Client: The target is an anti-sigma factor antagonist from Streptomyces: MLPNRFDLVVSAQPDVTVVTVTGELDMTTCPYVTRATDDLTLKGQILALDLSALTYMDSSGLNVLLTLRNRAHAEDGVLHLCGVPRQALRVLDLTGTRNLFTLRPCLTP

The starting antibody Fv, numbered sequentially along each chain, is: VH: EVQLVQSGAEVKKPGSSVKVSCKASGYTFTDYAIHWVRQAPGQGLEWIGEIDPETGRKNYNQKFKDRATLTVDKSTSTAYMELSSLRSEDTAVYYCARTGDKDDYEWGFAIWGQGTLVTVSS VL: DIQMTQSPSSVSASVGDRVTITCKASQGINDYLAWYQQKPGKSPKLLIYAGNNLQSGVPSRFSDSGSGTDFTLTISSLQPEDFATYFCQQVNYIGTTFGGGTKVEIK

Predicted complex (target, then binder):
Amino acid sequence: MLPNRFDLVVSAQPDVTVVTVTGELDMTTCPYVTRATDDLTLKGQILALDLSALTYMDSSGLNVLLTLRNRAHAEDGVLHLCGVPRQALRVLDLTGTRNLFTLRPCLTP
Amino acid sequence: EVQLVQSGAEVKKPGSSVKVSCKASGYTFTDYAIHWVRQAPGQGLEWIGEIDPETGRKNYNQKFKDRATLTVDKSTSTAYMELSSLRSEDTAVYYCARTGDKDDYEWGFAIWGQGTLVTVSS
Amino acid sequence: DIQMTQSPSSVSASVGDRVTITCKASQGINDYLAWYQQKPGKSPKLLIYAGNNLQSGVPSRFSDSGSGTDFTLTISSLQPEDFATYFCQQVNYIGTTFGGGTKVEIK
């Protein structure tokens, strides 16, 4: 794992699109998540963010997740989070937003 | 009170099928997936699969994919697990189970049915 | 296909003993592990979920430690009602998997 390195992989499957985030999710990296998800059609679909390789998330990262949640809801789709590491769960808890998200198991690699 | 109540014990011959029911009460049935787990006598726990009652979406343990069928009846809040082509090694207690929180998978299975013994013998 | 390796398979202990049970995942599962207690003829009972979170009604003598792949359940002072079989479960991946179990017996 590289410090401050960020990677993002999109995998489209029937009924679900998986976006795998590696590294830190902050103000400098959040635009890549937005760009990767802008073209996705979410109606009737699950957008699953795999955060298993996430090493850090701040309030900018939380804002991107909330934006995606709200967009999925508006488009009659669903946002799922999986593999959320301890630091990110703490951010969700401290901000009172944990219950706004659907936390689901990750797809088996 | 959240409860999962299963159908009674069954004795089956090899090659036949069994269908175990799991009736949910005390919560909104379509809000939670129903999981199925079995335990052979003196053995550990083995996950069979899950079904989302709202969408009908299923995930199966690869071992059971060709023989297990999970269904739900929303009108009765009942989940079913059918296992076909039974063999003696399918003798086990079969459980249905549910997570403790619909939006938080980290809970594990907080709610279990009482179990259904299925005995496969000639 | 996440393999959960649990050890030991059994342990003989006396009331008051400290008992430790280990569980190893074949790949990282962060903190997404649950522990269960099961007594003969009964359904499993959830003890601990997602790291060291005790299920309601579970005594504080039960605790979990570890993260990633290696986890330990500790019973700090074994009580008569703790003689049972214990299972770990990974809940990070669809197709959840259980460890093989550890039977805790009275010495």
């Amino acid at each position: 794992m590289l410090p401050n390195r960020f990677d993002l992989v999109v995998s489209a499957q029937p009924d679900v699109t998986v976006v795998t985030v590696t590294g830190e999710l902050d103000m400098t990296t959040c635009p890549y998540v937005t760009r990767a998800t802008d073209d996705l059609t979410l109606k009737g679909q699950i957008l699953a963010l795999d955060l298993s390789a996430l090493t850090y998330m701040d309030s900018s990262g939380l804002n991107v997740l909330l934006t995606l949640r709200n967009r999925a809801h508006a488009e009659d789709g669903v946002l799922h989070l999986c593999g959320v590491p301890r630091q990110a769960l703490r951010v969700l808890d401290l901000t009172g937003t944990r219950n706004l998200f659907t936390l689901r198991p990750c797809l088996t690699p | 009170e959240v409860q999962l109540v299963q159908s009674g014990a069954e004795v089956k011959k090899p090659g036949s099928s069994v269908k175990v029911s799991c009736k949910a009460s005390g919560y909104t049935f379509t809000d939670y997936a129903i999981h199925w787990v079995r335990q052979a006598p003196g053995q550990g726990l083995e996950w069979i699969g899950e079904i989302d009652p709202e969408t009908g979406r299923k995930n199966y343990n690869q071992k059971f994919k060709d023989r297990a069928t999970l269904t739900v009846d929303k009108s009765t809040s009942t989940a079913y697990m059918e296992l076909s082509s039974l063999r003696s090694e399918d003798t086990a207690v079969y459980y249905c189970a549910r997570t403790g929180d619909k939006d938080d998978y980290e809970w594990g299975f907080a709610i279990w049915g009482q179990g259904t013994l299925v005995t496969v013998s000639s | 296909d996440i393999q959960m390796t649990q050890s030991p398979s059994s342990v003989s202990a006396s009331v008051g003993d400290r008992v430790t049970i280990t569980c190893k995942a074949s790949q990282g599962i962060n903190d997404y592990l649950a522990w269960y207690q099961q007594k003969p003829g009964k359904s499993p009972k959830l003890l601990i979920y997602a790291g060291n979170n005790l299920q309601s009604g579970v005594p504080s003598r039960f605790s979990d430690s570890g993260s990633g792949t290696d986890f330990t359940l500790t019973i700090s002072s074994l009580q008569p009602e703790d003689f049972a079989t214990y299972f770990c479960q990974q809940v990070n991946y669809i197709g959840t998997t259980f460890g093989g179990g550890t039977k805790v017996e009275i010495k």

Consultant: None of these binders has been made or tested, so all structures and binding effects are predictions.

Client: What does tryptophan in place of heavy-chain Tyr105 do?

Consultant: Predicted binding is essentially unchanged. The CDR-H3 tyrosine rests against target Leu103, Arg104 and Pro105, and tryptophan keeps the arginine and proline contacts. A larger ring seems to add nothing, so tyrosine stays.

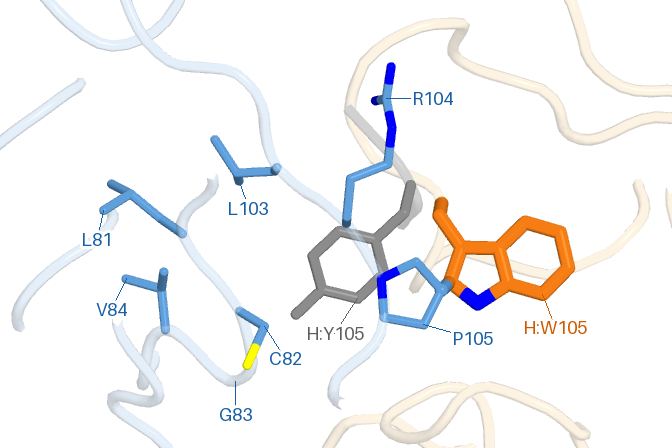
Tryptophan (orange) in place of heavy-chain Tyr105 (gray), with target residues including Leu103, Arg104 and Pro105 (blue). Each close-up shows one of several predicted models, with close polar atoms joined by dashes; some don't hold up in repeat predictions, and the text doesn't count them.

Client: And tyrosine in place of heavy-chain Glu106?

Consultant: Again, predicted binding is about the same. This CDR-H3 position trades a salt bridge with target Arg98 for packing against target Pro105. The exchange appears even, and the glutamate is retained.

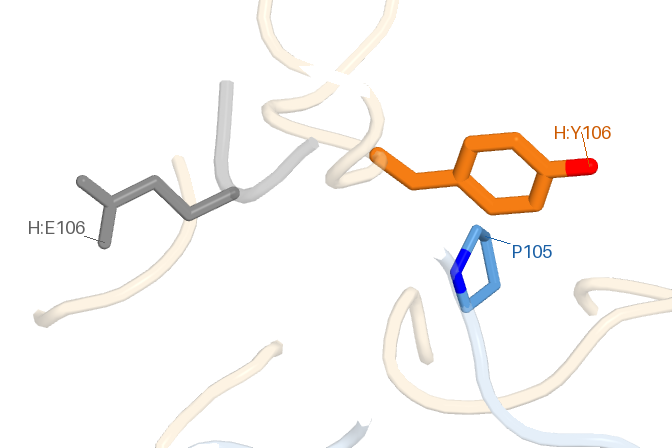
Tyrosine in place of heavy-chain Glu106, superimposed near target Pro105.

Client: What about asparagine in place of light-chain Asp31?

Consultant: Predicted binding is sharply reduced. The CDR-L1 aspartate forms a salt bridge with Arg86 on a target helix, whereas the mutant cannot be placed reliably on the target. Asparagine is similar in size but neutral, which suggests that the charge is what matters.

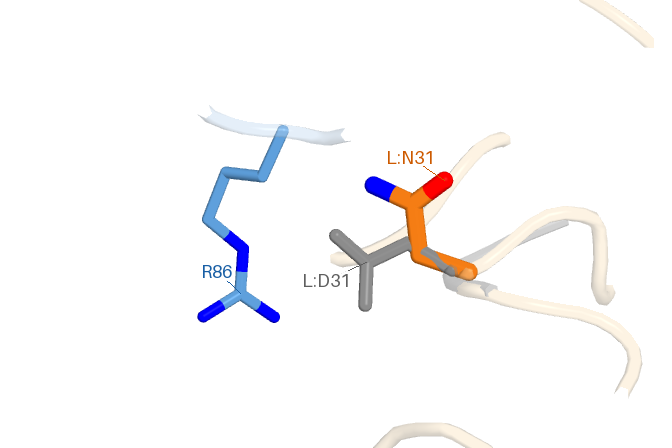
Asparagine in place of light-chain Asp31, overlaid on the earlier pose beside target Arg86.

Client: Suppose we put valine in place of heavy-chain Asp103, methionine in place of heavy-chain Tyr105 and serine in place of light-chain Ile94.

Consultant: That greatly reduces predicted binding. Originally, heavy-chain Asp103 only grazes the target, heavy-chain Tyr105 lies against its Leu103 to Pro105 stretch, and Ile94 in CDR-L3 touches target Pro105 while hydrogen bonding through its backbone to target Cys106 and Thr108. The mutant has no dependable pose. Lost packing is plausible, but no single substitution can be blamed.

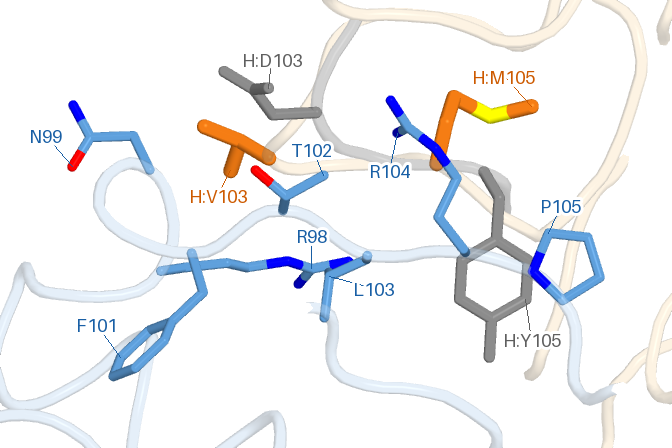
Methionine and valine in place of heavy-chain Tyr105 and Asp103, with target Phe101 through Pro105.

Client: On the light chain, how about asparagine in place of Tyr32, glutamine in place of Asn92 and proline in place of Ile94?

Consultant: Predicted binding is much reduced here too, and the new contacts are uncertain. Tyr32 in CDR-L1 normally covers target Gly83 and Val84, while light-chain Asn92 and Ile94 pair their backbones with that of target Cys106. Proline lacks an amide hydrogen and could upset this pairing, though losing the aromatic ring may also count.

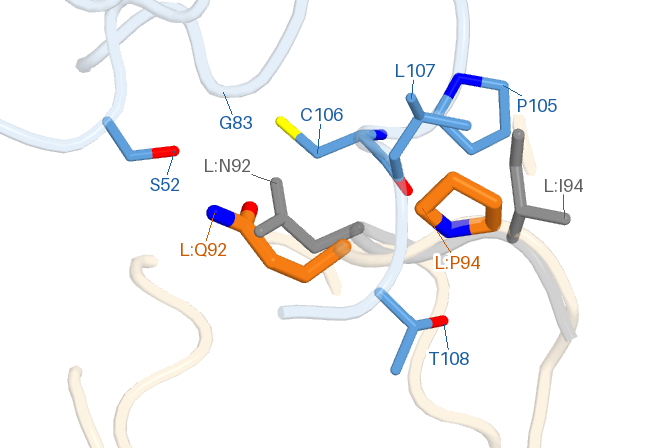
Proline and glutamine in place of light-chain Ile94 and Asn92, overlaid near target Ser52, Pro105 and Cys106.

Client: What happens with tyrosine in place of heavy-chain Asp104 and leucine in place of light-chain Ile94?

Consultant: Predicted binding is reduced. Tyrosine cannot reproduce the CDR-H3 aspartate's salt bridge with target Arg98, and leucine changes the shape offered to target Pro105. With both changed and no trustworthy pose, the cause remains open.

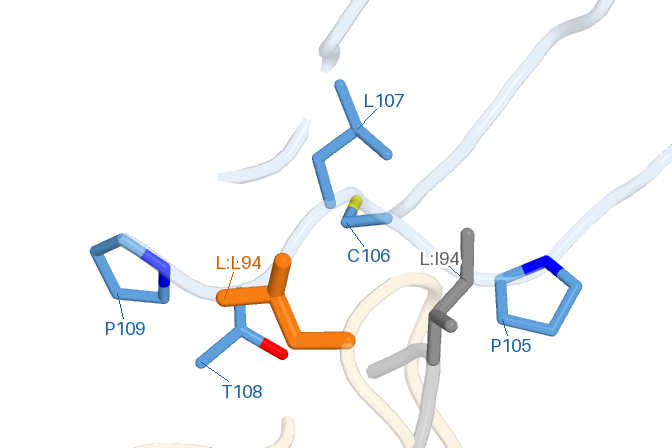
Leucine in place of light-chain Ile94, overlaid beside target Pro105 through Pro109.

Client: And phenylalanine in place of light-chain Tyr93?

Consultant: This leaves predicted binding roughly unchanged. The CDR-L3 ring still meets target Cys106 and Pro109, though no longer Leu107. The hydroxyl seems dispensable in this setting, and the starting sequence remains the best design so far.

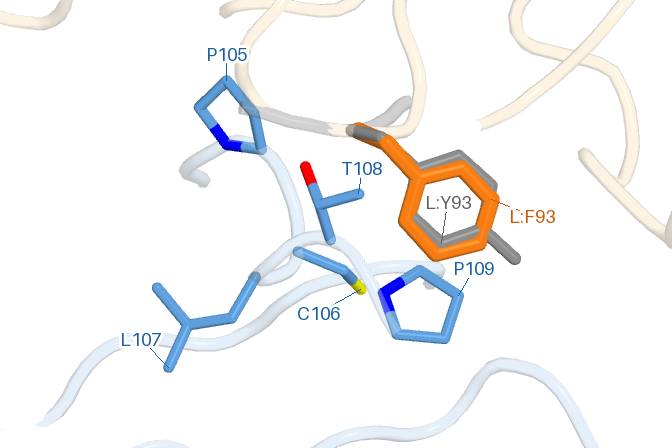
Phenylalanine in place of light-chain Tyr93, with target Cys106, Leu107 and Pro109.

Client: What about threonine in place of heavy-chain Asp103, tryptophan in place of heavy-chain Tyr105 and methionine in place of light-chain Ile94?

Consultant: The mutant has reduced predicted binding. Its placement is too uncertain to show what becomes of the packing around target Pro105. Since the tryptophan alone is neutral, the cost probably lies in the other substitutions or in the combination.

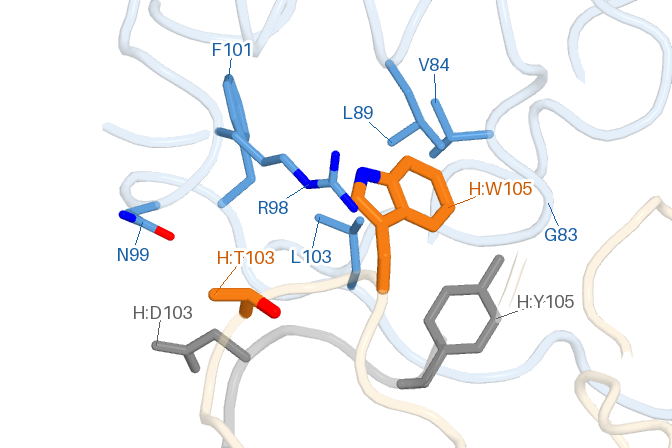
Tryptophan and threonine in place of heavy-chain Tyr105 and Asp103, overlaid near target Arg98, Phe101 and Leu103.

Client: How does leucine in place of light-chain Asn92 fare?

Consultant: Predicted binding is greatly improved. This CDR-L3 position keeps its backbone hydrogen bond with target Cys106 and now also nestles against Ser52 in a target loop. Leucine probably fills that space without burying a polar amide. Although heavy-chain Tyr105 loses contact with target Arg104, this becomes the best design so far, and Leu92 is carried forward.

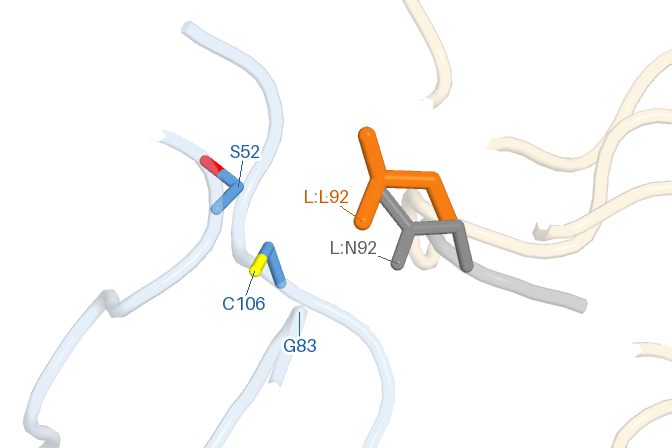
Leucine in place of light-chain Asn92, with target Ser52, Gly83 and Cys106.

Client: On that design, what does proline in place of light-chain Gly95 do?

Consultant: It strongly reduces predicted binding. Neither residue makes a lasting target contact. Elsewhere, heavy-chain Arg57 reaches target Ile46, and target Thr108 exchanges packing with light-chain Tyr93 for a hydrogen bond to the backbone of light-chain Ile94. These changes do not explain so large a loss.

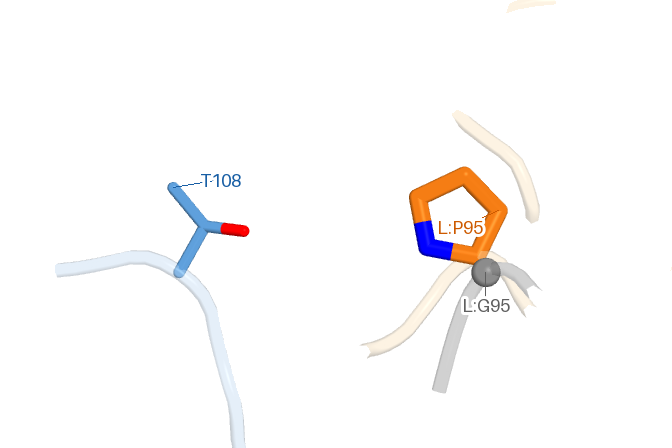
Proline in place of light-chain Gly95, with target Thr108.

Client: And phenylalanine in place of light-chain Ile94?

Consultant: Predicted binding is steeply reduced. In the best design so far, isoleucine sits against target Pro105 and Leu107. Phenylalanine preserves the backbone bond to target Cys106 but loses that packing, perhaps because a broad, rigid ring fits poorly there.

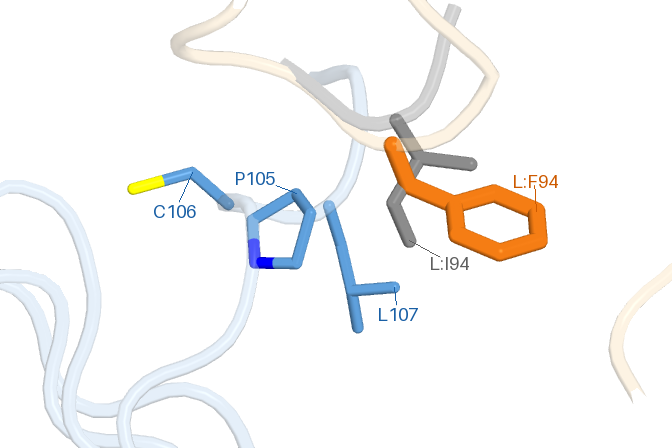
Phenylalanine in place of light-chain Ile94, with target Pro105, Cys106 and Leu107.

Client: What if the light chain has leucine in place of Ile94 and phenylalanine in place of Thr96?

Consultant: Together they reduce predicted binding. The phenylalanine reaches target Pro105, where threonine has no stable contact, but the leucine keeps only the backbone bond to target Cys106. The binder also shifts, and light-chain Tyr32 stops packing against target Val84. Those losses may outweigh the gain.

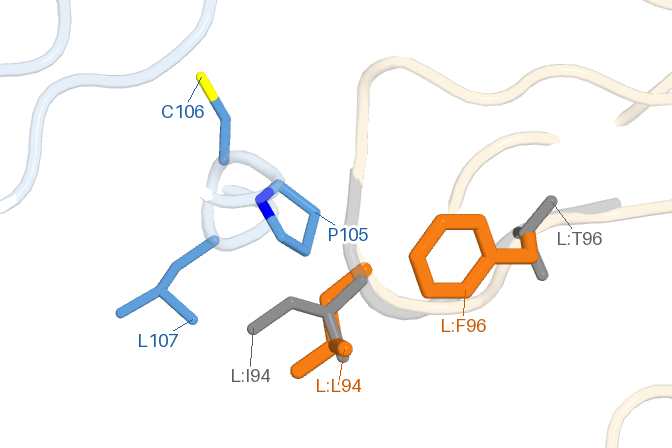
Leucine and phenylalanine in place of light-chain Ile94 and Thr96, with target Pro105 through Leu107.

Client: How about histidine in place of light-chain Tyr32 and glutamate in place of light-chain Leu92?

Consultant: There is a large reduction in predicted binding. Histidine merely brushes target Val84, giving up tyrosine's packing and its hydrogen bond to that residue's backbone. Glutamate retains the backbone bond to target Cys106 but leaves target Ser52, as does light-chain Asn30. New heavy-chain contacts with target Arg104 and Val84 apparently cannot compensate.

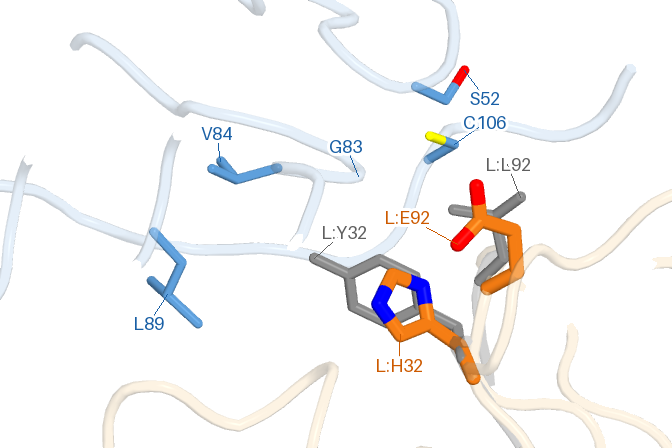
Glutamate and histidine in place of light-chain Leu92 and Tyr32, with target Ser52, Gly83, Val84 and Cys106.

Client: Consider leucine in place of heavy-chain Trp107, glutamine in place of light-chain Gly51 and isoleucine in place of light-chain Tyr93.

Consultant: Predicted binding is heavily reduced, with no clear bound arrangement. Beforehand, the tryptophan has no consistent target contact, the CDR-L2 glycine skims target Arg86, and the tyrosine lies on target Cys106 and Thr108. Crowding near the arginine or losing the tyrosine ring could contribute, but the effects cannot be separated.

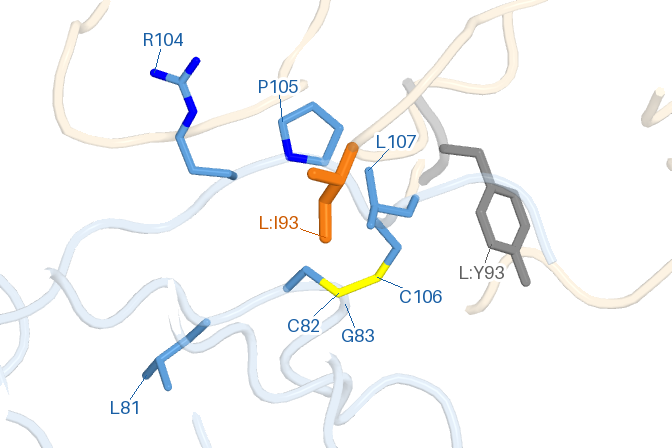
Isoleucine in place of light-chain Tyr93, overlaid near target Arg104 through Leu107.

Client: What about glutamate in place of heavy-chain Ala33, phenylalanine in place of heavy-chain Trp107 and leucine in place of light-chain Ile94?

Consultant: Predicted binding is improved. Neither original heavy-chain residue engages the target steadily, but Glu33 in CDR-H1 forms a salt bridge with target Arg104, and Phe107 in CDR-H3 meets target Leu103. Heavy-chain Glu50 also pairs with that arginine, while heavy-chain Asp104 releases target Arg98. Light-chain Leu94 holds target Cys106 and Leu107 but not Pro105.

An acid and a nonpolar ring plausibly suit this strand's neighboring arginine and leucine, though no substitution earns individual credit. All three enter the best design so far.

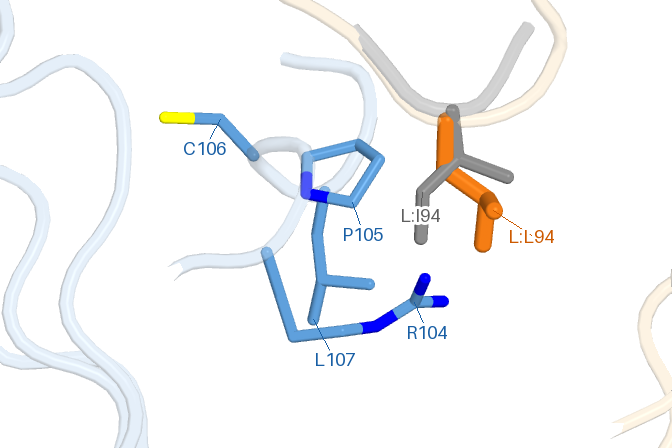
Leucine in place of light-chain Ile94, with target Arg104 through Leu107.

Client: From there, what about proline in place of light-chain Gly95 with phenylalanine in place of light-chain Thr96?

Consultant: The pair improves predicted binding, and both are kept. Proline, like glycine, stays off the target, while phenylalanine adds a contact with target Pro105 that threonine lacks. Light-chain Leu94 now touches that target proline too, and light-chain Tyr93 gains hydrogen bonds to target Asp50 and Ser52.

Each substitution appears in an earlier mutant with reduced predicted binding, so context evidently matters. With these neighbors, proline may hold CDR-L3 in a useful shape.

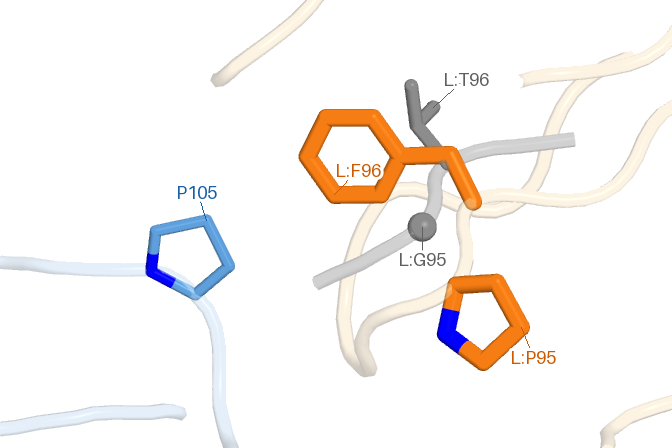
Phenylalanine and proline in place of light-chain Thr96 and Gly95, with target Pro105.

Client: And arginine in place of light-chain Asn30 with asparagine in place of light-chain Tyr32?

Consultant: Predicted binding is reduced. Arginine keeps the hydrogen bond to the backbone of target Ser52 and adds contacts with target Gly83 and Pro85. However, the new asparagine loses tyrosine's hold on target Gly83 and Val84, and CDR-L3 sheds contacts with target Asp50, Ser52 and Leu107. The missing ring is a plausible cause, though it is not isolated.

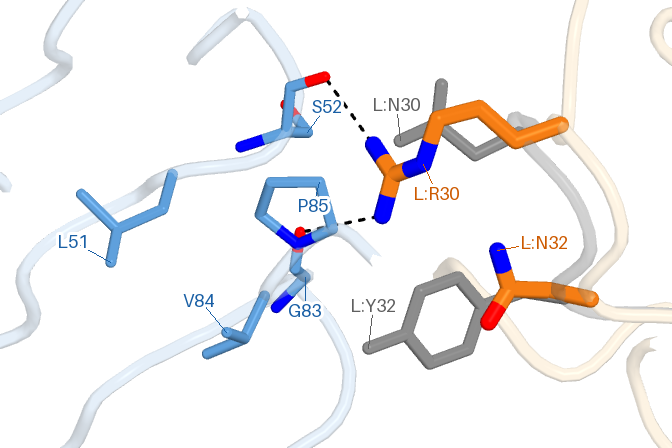
Arginine and asparagine in place of light-chain Asn30 and Tyr32, with target Ser52, Gly83, Val84 and Pro85.

Client: Which design is best overall?

Consultant: The one with heavy-chain Glu33 and Phe107 and light-chain Leu92, Leu94, Pro95 and Phe96. Its predicted binding is greatly improved over the start, and its interface is modelled with confidence: VH: EVQLVQSGAEVKKPGSSVKVSCKASGYTFTDYEIHWVRQAPGQGLEWIGEIDPETGRKNYNQKFKDRATLTVDKSTSTAYMELSSLRSEDTAVYYCARTGDKDDYEFGFAIWGQGTLVTVSS VL: DIQMTQSPSSVSASVGDRVTITCKASQGINDYLAWYQQKPGKSPKLLIYAGNNLQSGVPSRFSDSGSGTDFTLTISSLQPEDFATYFCQQVLYLPFTFGGGTKVEIK

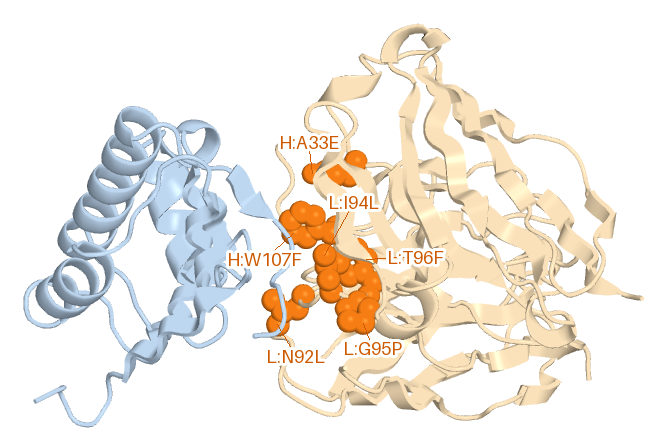
The final complex, with the target pale blue, the binder pale orange and the substituted side chains as orange spheres.

Client: So what does this target want from a binder?

Consultant: The predictions favor a CDR-L3 whose backbone pairs with target Cys106, surrounded by nonpolar packing. On the light chain, that means Leu92 against target Ser52, an aromatic residue at 93, a branched aliphatic residue at 94 against target Pro105 and Leu107, and Phe96 accompanied by Pro95. They also favor light-chain Tyr32 over target Gly83 and Val84, and aromatic rings at heavy-chain 105 and 107, which end up against target Leu89 and target Arg104 and Pro105, respectively.

Acidic partners are favored for target Arg86, from light-chain Asp31, and for target Arg104, from heavy-chain Glu33 and Glu50. Salt bridges to target Arg98 look more expendable. In the light chain, the predictions argue against neutralizing Asp31, putting phenylalanine at 94, introducing Pro95 alone, or using combinations that shrink Tyr32.